The surface that this binder covers on MutT from Streptosporangiales takes in several strands, the loops around them and the start of the chain. It mixes charged side chains with nonpolar patches and exposed backbone. The binder, a 68-residue miniprotein, meets it with two helices and a C-terminal loop.

Target sequence: MTRHFTASAVILADDHVLLLNSAKGDGWIYPGGHVEPGEDLAQAALREVREEVGLRVELIAERRFSHPRIEEVLLPFTIMDVAVSDNRIGRHRHLDAVYAARPLTTNVVLDAAEAQGYRWVPVDEVASLPVPAELPDLIAAVAEYAASITS

Starting binder: NKKKRQIKMLKALKKEIADLKKKLYELRKNAKGGEDEEKIEDAEEQLKDAQKDYQVVLEGKGPPRIFD

Co-folded model of the target and the binder:
Amino acid sequence: MTRHFTASAVILADDHVLLLNSAKGDGWIYPGGHVEPGEDLAQAALREVREEVGLRVELIAERRFSHPRIEEVLLPFTIMDVAVSDNRIGRHRHLDAVYAARPLTTNVVLDAAEAQGYRWVPVDEVASLPVPAELPDLIAAVAEYAASITS
Amino acid sequence: NKKKRQIKMLKALKKEIADLKKKLYELRKNAKGGEDEEKIEDAEEQLKDAQKDYQVVLEGKGPPRIFD
């Protein structure tokens, strides 16, 4: 089955996460999209955030290796193999690289082609929205991870 | 409206599942070699994923992931 790499951001501020309502209003999810030729996963996450919500963000990740001969790519919190339905190419799977992030700017500007609305949602209230079944636990785990790094 | 969205999603998924079963029937009927086997495996995975999404929506556990 076809698998596409995507990169996504769980953007956290004051125990809230930024979620987008799909263009058709069918559910809420974090911003993200396909990795493009020539970019790494972190670059794709930052680009998708800027394109979809108009924010600059800082990725929250531990650095595990440093060497003068390499440029380290910040690691996502996780990479998930998830089933998706795509209106253009049909059903396939994403290898979704999920980053923890913090906003550096505050003015959300939606791309209306991608979403009809946005909402800063308390992390413990994500389950009250129509979200994919795993999303509440995933966002809680990302928030815990992000907090552990800043200690 | 939660119930209305659920019914709409289940109807769409039921149609998708029926279409995938029909696709699999035709692929298996006409299979002649290794490329056909790969297409069969892909359609089988698509069907399993759609059936899982149907069950998750039926149980009220949330919408599937949809990419536009």

Every structure and outcome here is a computed prediction, not an experimental measurement. Each round mutates the working design, the best binder so far, and is compared with it. Mutations are always in the binder, and target residues are identified as such.

## Round 1

We begin with E16Y and K61E. In the first helix, E16 lies against target R91 and forms a salt bridge with it, while K61 in the loop only grazes target V131, P132 and A133. The pair is predicted to be severely damaging. The variant has no reliable placement, so its contacts cannot be read. Tyrosine cannot replace glutamate's charge, which is one plausible cause.

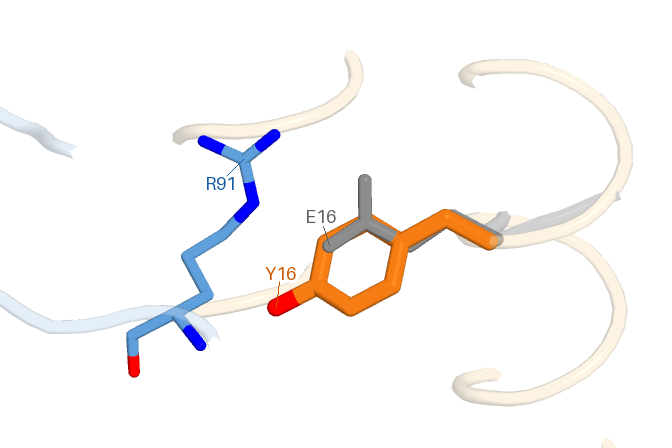
E16Y is shown near target R91, with the variant laid onto the earlier pose, the old side chain gray, the new one orange and target residues blue. Each close-up shows one of several predicted models, with close polar atoms joined by dashes; a bond that most other predictions lack is treated as absent in the text.

## Round 2

D42F and Q46M alter the second helix. D42 hydrogen-bonds to the backbone of target M1; Q46 touches target M1 and R91 and hydrogen-bonds to the R91 backbone. This variant comes out behind in the prediction. F42 rests on target M1 and M46 on target R91, H92 and R93, but both hydrogen bonds disappear. The new packing may not repay that loss, though the two mutations cannot be separated.

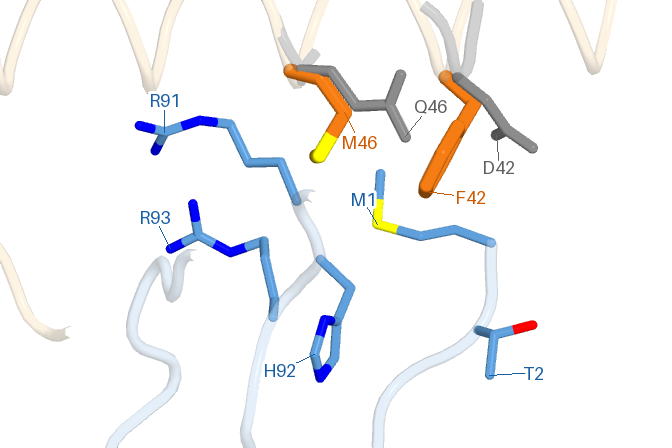
Q46M and D42F appear with target M1, R91, H92 and R93.

## Round 3

K61L, P63V and D68T all fall in the loop. K61 is at the fringe of the interface, P63 sits on target P130 and V131, and D68 hydrogen-bonds to target N87. The set is predicted to be tolerated, with no real change, and is not kept. V63 preserves the packing and adds a backbone hydrogen bond to target V131, and binder F67 picks up target V84. T68 has no steady partner and L61 remains peripheral, so gains and losses may cancel.

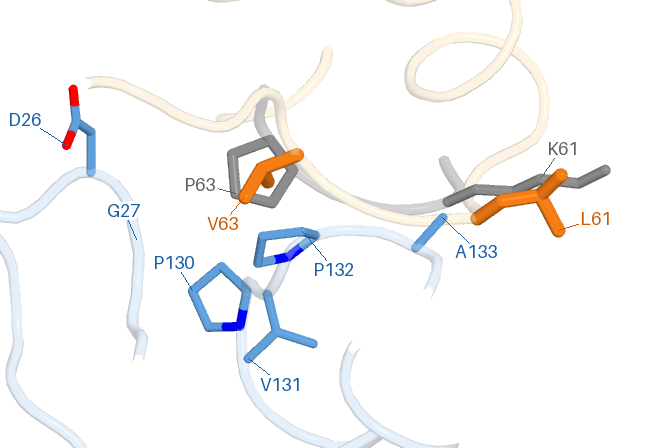
P63V and K61L are drawn beside target P130, V131, P132 and A133.

## Round 4

Next come E41A, P63F and F67I. E41, in the second helix, has no steady target contact, and P63 covers target P130 and V131. F67 leans on target H34 and H94 and pairs its backbone with target S85. The result is a predicted gain, and this becomes the working design.

F63 touches target P130 and hydrogen-bonds to the V131 backbone, using an amide hydrogen that proline lacks. I67 trades the histidines for target D86 and pairs with the backbones of both S85 and N87. A41 stays out of contact. Elsewhere, binder K2, R5 and R65 gain contacts with target A127, P130 and V84, respectively. Better backbone pairing may contribute, but no single mutation can be credited.

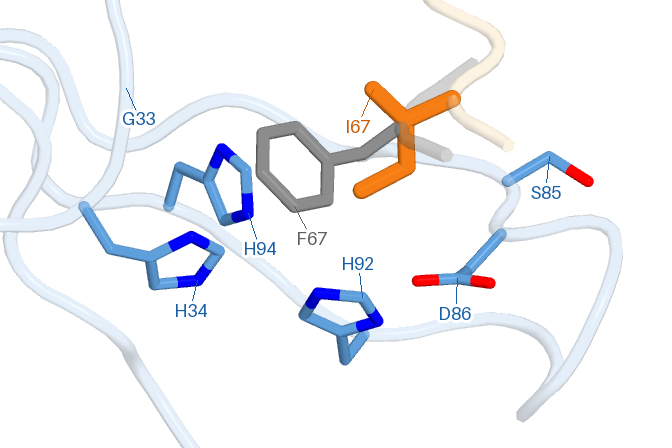
F67I is shown among target H34, S85, D86 and H94.

## Round 5

This round combines R5H, K61N and R65F. R5, in the first helix, touches target P130, and K61 skims target A133. In the loop, R65 packs against target I29, V82, V84 and P132, hydrogen-bonds to Y30, pairs with the S85 backbone and forms salt bridges with D96 and E134. A large predicted loss follows, with no dependable binding arrangement. Phenylalanine offers nothing to the two acidic residues, making R65F the main suspect.

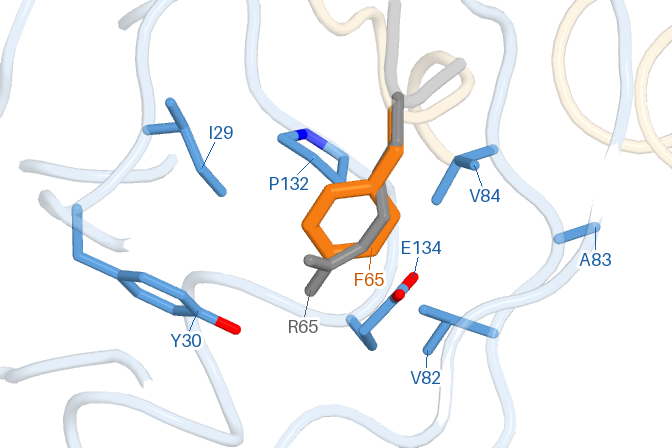
R65F appears with target I29, Y30, V82, V84, P132 and E134.

## Round 6

The mutations are A50W, F63V and R65L. A50, in the second helix, touches target R91; F63 meets target P130 and V131; R65 reaches target D96 and E134. Together they are predicted to weaken binding greatly, and the binder's position becomes uncertain. Leucine cannot make arginine's salt bridges, and tryptophan may crowd target R91. Valine at 63, tolerated in round 3, is a less likely cause.

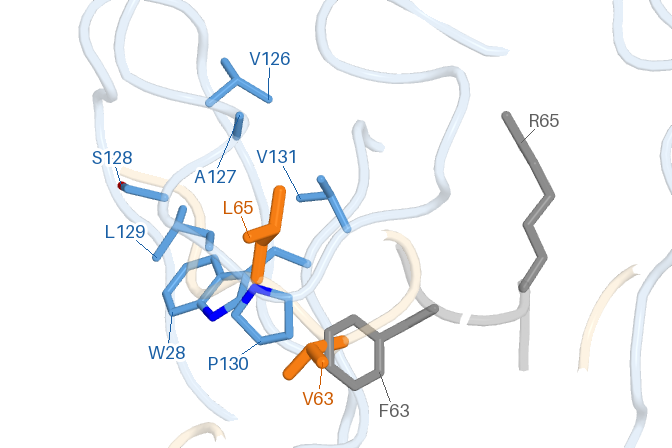
R65L and F63V, laid onto the earlier pose, are shown near target W28, L129, P130 and V131.

## Round 7

E16A, Q46E, R65E and I66S arrive together. E16 and Q46 both engage target R91, R65 pairs with the target's acids, and I66 lightly brushes target D26, S85 and N87. The variant falls far behind in the prediction and has no convincing pose. Alanine removes a charged partner of target R91, while glutamate at 65 would probably be repelled by target D96 and E134.

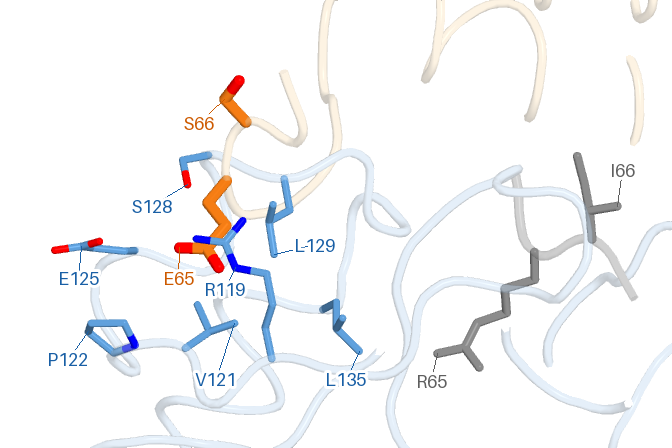
R65E and I66S, laid onto the earlier pose, are drawn with target E125, S128, L129 and L135.

## Round 8

E16W and E45R each replace a helix glutamate. E16 pairs with target R91, while E45 touches target M1 and forms salt bridges with target R3 and R93. The prediction is a heavy loss, with no trustworthy complex. Both mutations take negative charge away from an arginine-rich surface, and R45 likely adds repulsion.

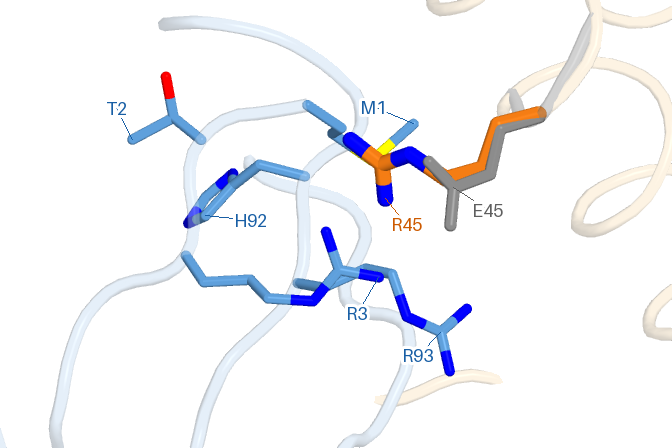
E45R, laid onto the earlier pose, is shown with target M1, R3 and R93.

## Round 9

Now consider D49K, A50V, F63Y and D68S. D49 touches target A83 and forms a salt bridge with target R93, A50 adjoins target R91, and F63 meets target P130 and V131. D68 touches target K24, hydrogen-bonds to N87 and lies near the like-charged D26. The combination is predicted to be highly damaging, leaving the pose unresolved. Reversing the charge opposite target R93 is a reasonable explanation, although the other mutations may contribute.

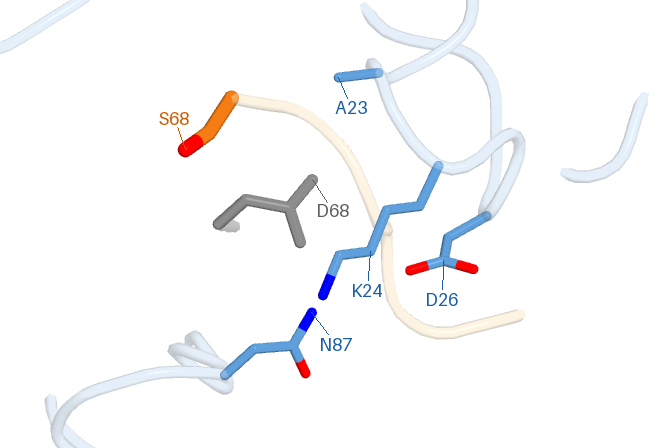
D68S, laid onto the earlier pose, appears beside target K24, D26 and N87.

## Round 10

R65K and D68N are chemically conservative. R65 makes polar contacts with target Y30, D96 and E134, and D68 sits among target K24, D26 and N87. The pair is predicted to weaken binding. K65 retains only the packing on target V84 and the backbone bond to S85. N68 hydrogen-bonds to target D86, touches R88 and uses its backbone to bond with K24 and N87. Positive charge alone seems insufficient at 65, probably because lysine lacks arginine's reach and its broad hydrogen-bonding group.

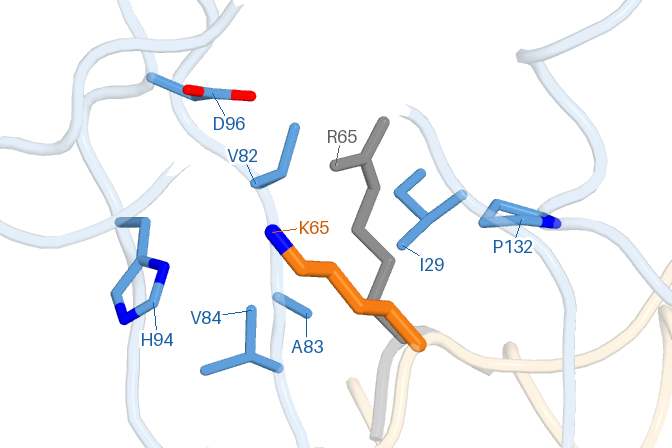
R65K is drawn with target I29, V82, V84, D96 and P132.

## Round 11

Here A12K accompanies D68N. A12, in the first helix, has no steady target contact, while D68 bonds to target N87 close to the acidic D26. This pair is predicted to be advantageous, and both mutations enter the working design.

K12 reaches target N87 with a hydrogen bond. N68 bonds to target D86 and N87 and packs against D86 and R88, while binder I66 settles onto target D26. A neutral amide plausibly suits these acidic surroundings better than aspartate. Since D68N appears in both rounds, R65K is the likelier source of the predicted loss in round 10.

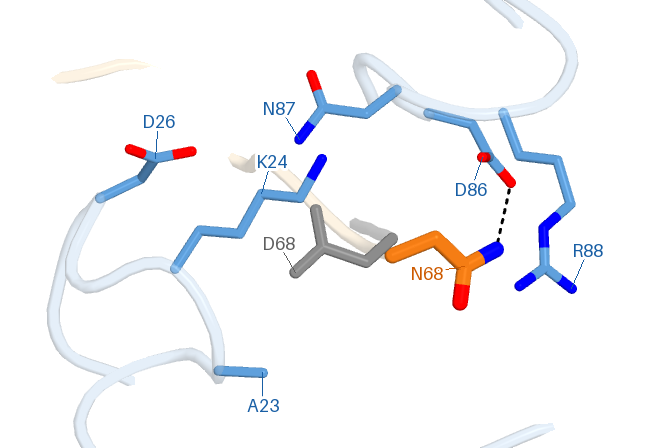
D68N is shown among target K24, D26, D86, N87 and R88.

## Round 12

D53L and R65M make two charged positions nonpolar. D53, in the second helix, forms a salt bridge with target R91, as R65 does with target D96 and E134. The variant comes out far behind in the prediction, without a credible placement. Methionine can mimic arginine's long stem but not its charged tip, so ion pairs are presumably lost at both sites.

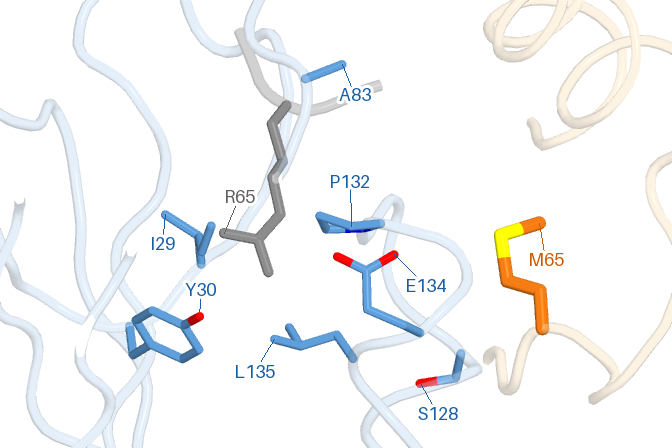
R65M, laid onto the earlier pose, appears with target I29, Y30, P132 and E134.

## Round 13

This round tests E45L, Q46E, D49R and I67V. E45 pairs with target R3 and D49 with target R93, and Q46 contacts target M1 and R91. I67 runs along target S85, D86 and N87. Binding is predicted to weaken sharply, and no firm pose emerges. The acid added at 46 apparently cannot offset removing one at 45 and reversing the charge at 49. The effect of V67 is unknown.

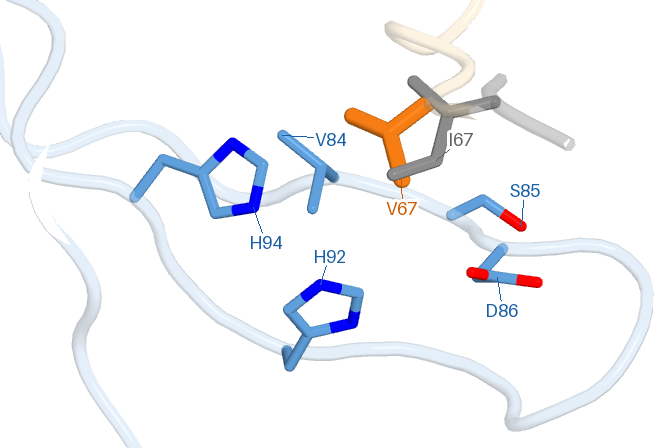
I67V is drawn next to target V84, S85, D86 and H94.

## Round 14

D42I, G62Y and R65Y follow. D42 touches target M1 and bonds to its backbone, G62 in the loop grazes target V131 and A133, and R65 engages target Y30, D96 and E134. The predicted loss is large, and the binder cannot be placed with confidence. Tyrosine at 65 cannot supply the salt bridges, and replacing glycine may also restrict the loop's shape.

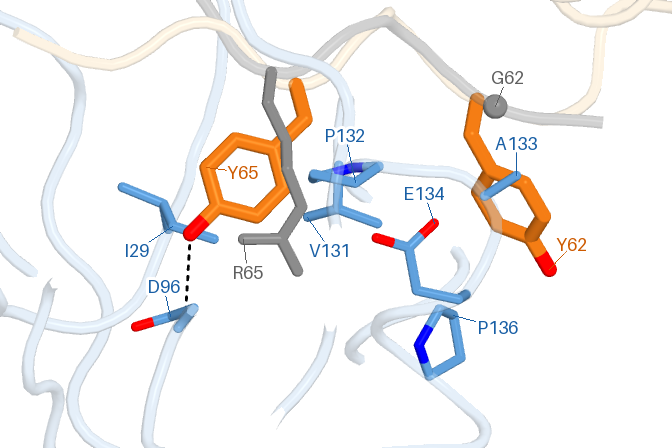
R65Y and G62Y are shown with target I29, D96, V131, P132, A133 and E134.

## Round 15

K61M, F63L and I66T again change the loop. K61 skims target A133, F63 meets target P130 and V131, and I66 rests on target D26. They are predicted to be strongly damaging. L63 keeps the backbone bond and packs against target P130 and V131, M61 stays marginal, and T66 only brushes target S85. Binder R65 loses target I29, and binder N68 loses target D86. The loop may have shifted, but these modest changes do not explain so large an effect.

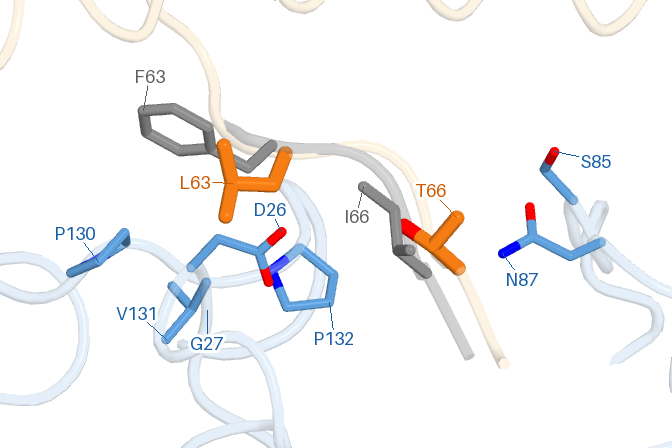
F63L and I66T appear with target D26, S85, N87, P130 and V131.

## Round 16

The mutations are R5N, D42N, F63R and I67T. R5 and F63 both touch target P130, D42 bonds to target M1, and I67 pairs with the backbones of target S85 and N87. The prediction puts this variant far behind.

N5 loses contact, whereas N42 preserves the aspartate's interactions. R63 keeps its contacts and adds target G27 and a salt bridge with D26. T67 hydrogen-bonds to target D86, but binder positions 67 and 68 both lose their bonds to target N87, and I66 leaves target D26. A looser tail may outweigh the new salt bridge.

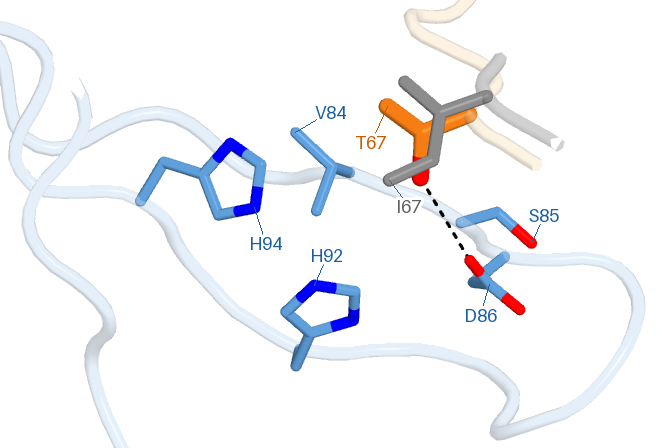
I67T is shown beside target V84, S85, D86 and H94.

## Round 17

F63P, I67F and N68D restore starting residues. F63 bonds to the backbone of target V131, while I67 and N68 hold target D86 and N87. The outcome is a predicted loss. P63 packs against target P130 and V131 without the backbone bond. F67 returns to target H34, V84 and H94, keeping the S85 bond but not the one to N87, and D68 only skims target K24 and D86. This supports the inference that the loop's hydrogen bonds matter.

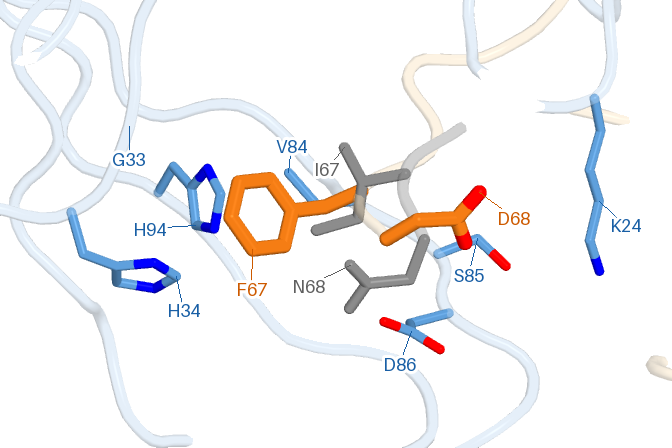
I67F and N68D are drawn with target K24, H34, S85, D86 and H94.

## Round 18

R5I, Q46M, K48R and F63I span both helices and the loop. R5 touches target P130, and F63 meets target P130 and V131. Q46 lies against target M1 and R91, bonding to the R91 backbone, and K48 has no steady target contact. The set is predicted to strengthen binding and becomes the working design.

I5 packs against target D26 and P130. I63 covers target P130, V131 and P132 and keeps its backbone bond. M46 retains the packing without the hydrogen bond, and R48 stays out of contact. Binder I66 leaves target D26, but binder M9 now touches it and K8 forms a salt bridge with it. A closer fit around target P130 is a plausible cause. Q46M's presence here also shifts suspicion in round 2 toward D42F.

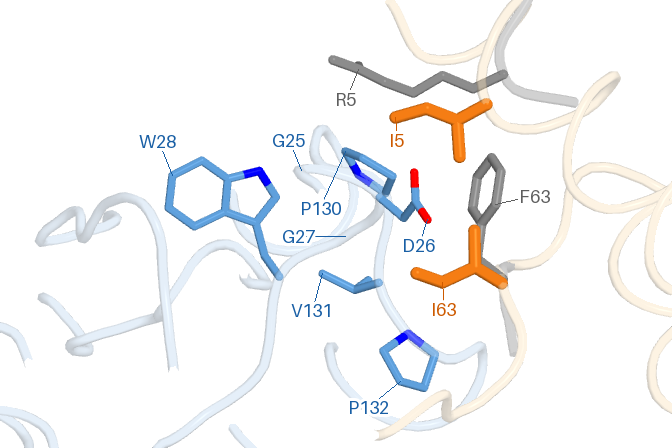
F63I and R5I appear with target D26, G27, P130, V131 and P132.

## What this target wants

The design from round 18 is the best overall. It carries R5I, A12K, E41A, Q46M, K48R, P63I, F67I and D68N, has a confidently modelled interface and comes out far ahead of the start in the prediction.

Final binder: NKKKIQIKMLKKLKKEIADLKKKLYELRKNAKGGEDEEKIADAEEMLRDAQKDYQVVLEGKGIPRIIN

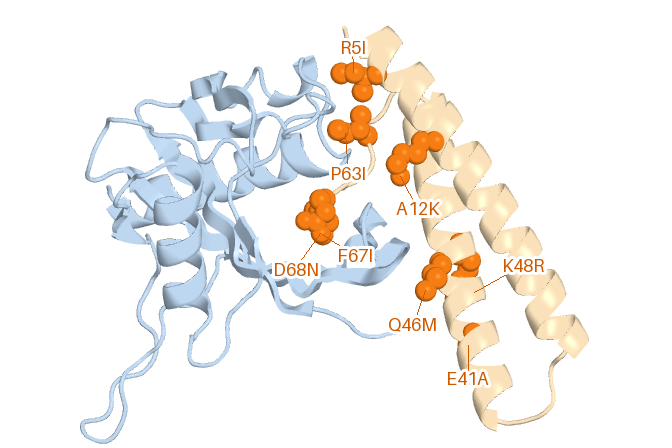
The final complex shows the target in pale blue and the binder in pale orange, with side chains that differ from the start as orange spheres.

Mutations were always tested in groups, so each positional preference is an inference. The predictions most consistently favor arginine at binder position 65, packed against target I29, V82 and P132 and bonded to Y30, D96 and E134. Every variant replacing it falls behind, even with lysine.

On the helices, the predictions favor acids facing the target's arginines: E16 and D53 for target R91, and E45 and D49 for target R3 and R93. They also favor keeping D42 at target M1 and a small alanine at 50, while 46 accepts glutamine or methionine.

Around target P130, the predictions favor isoleucine at 5 and 63, with a backbone amide at 63 free to bond to target V131. Nonpolar character alone is no guarantee, as the leucine variant shows. Binder K8 and M9 meet target D26, while I67 and a neutral N68 fasten the tail along target S85 through R88. The predictions argue against replacing R65, neutralizing or reversing the interface acids on the helices, and loosening the tail from target D86 and N87.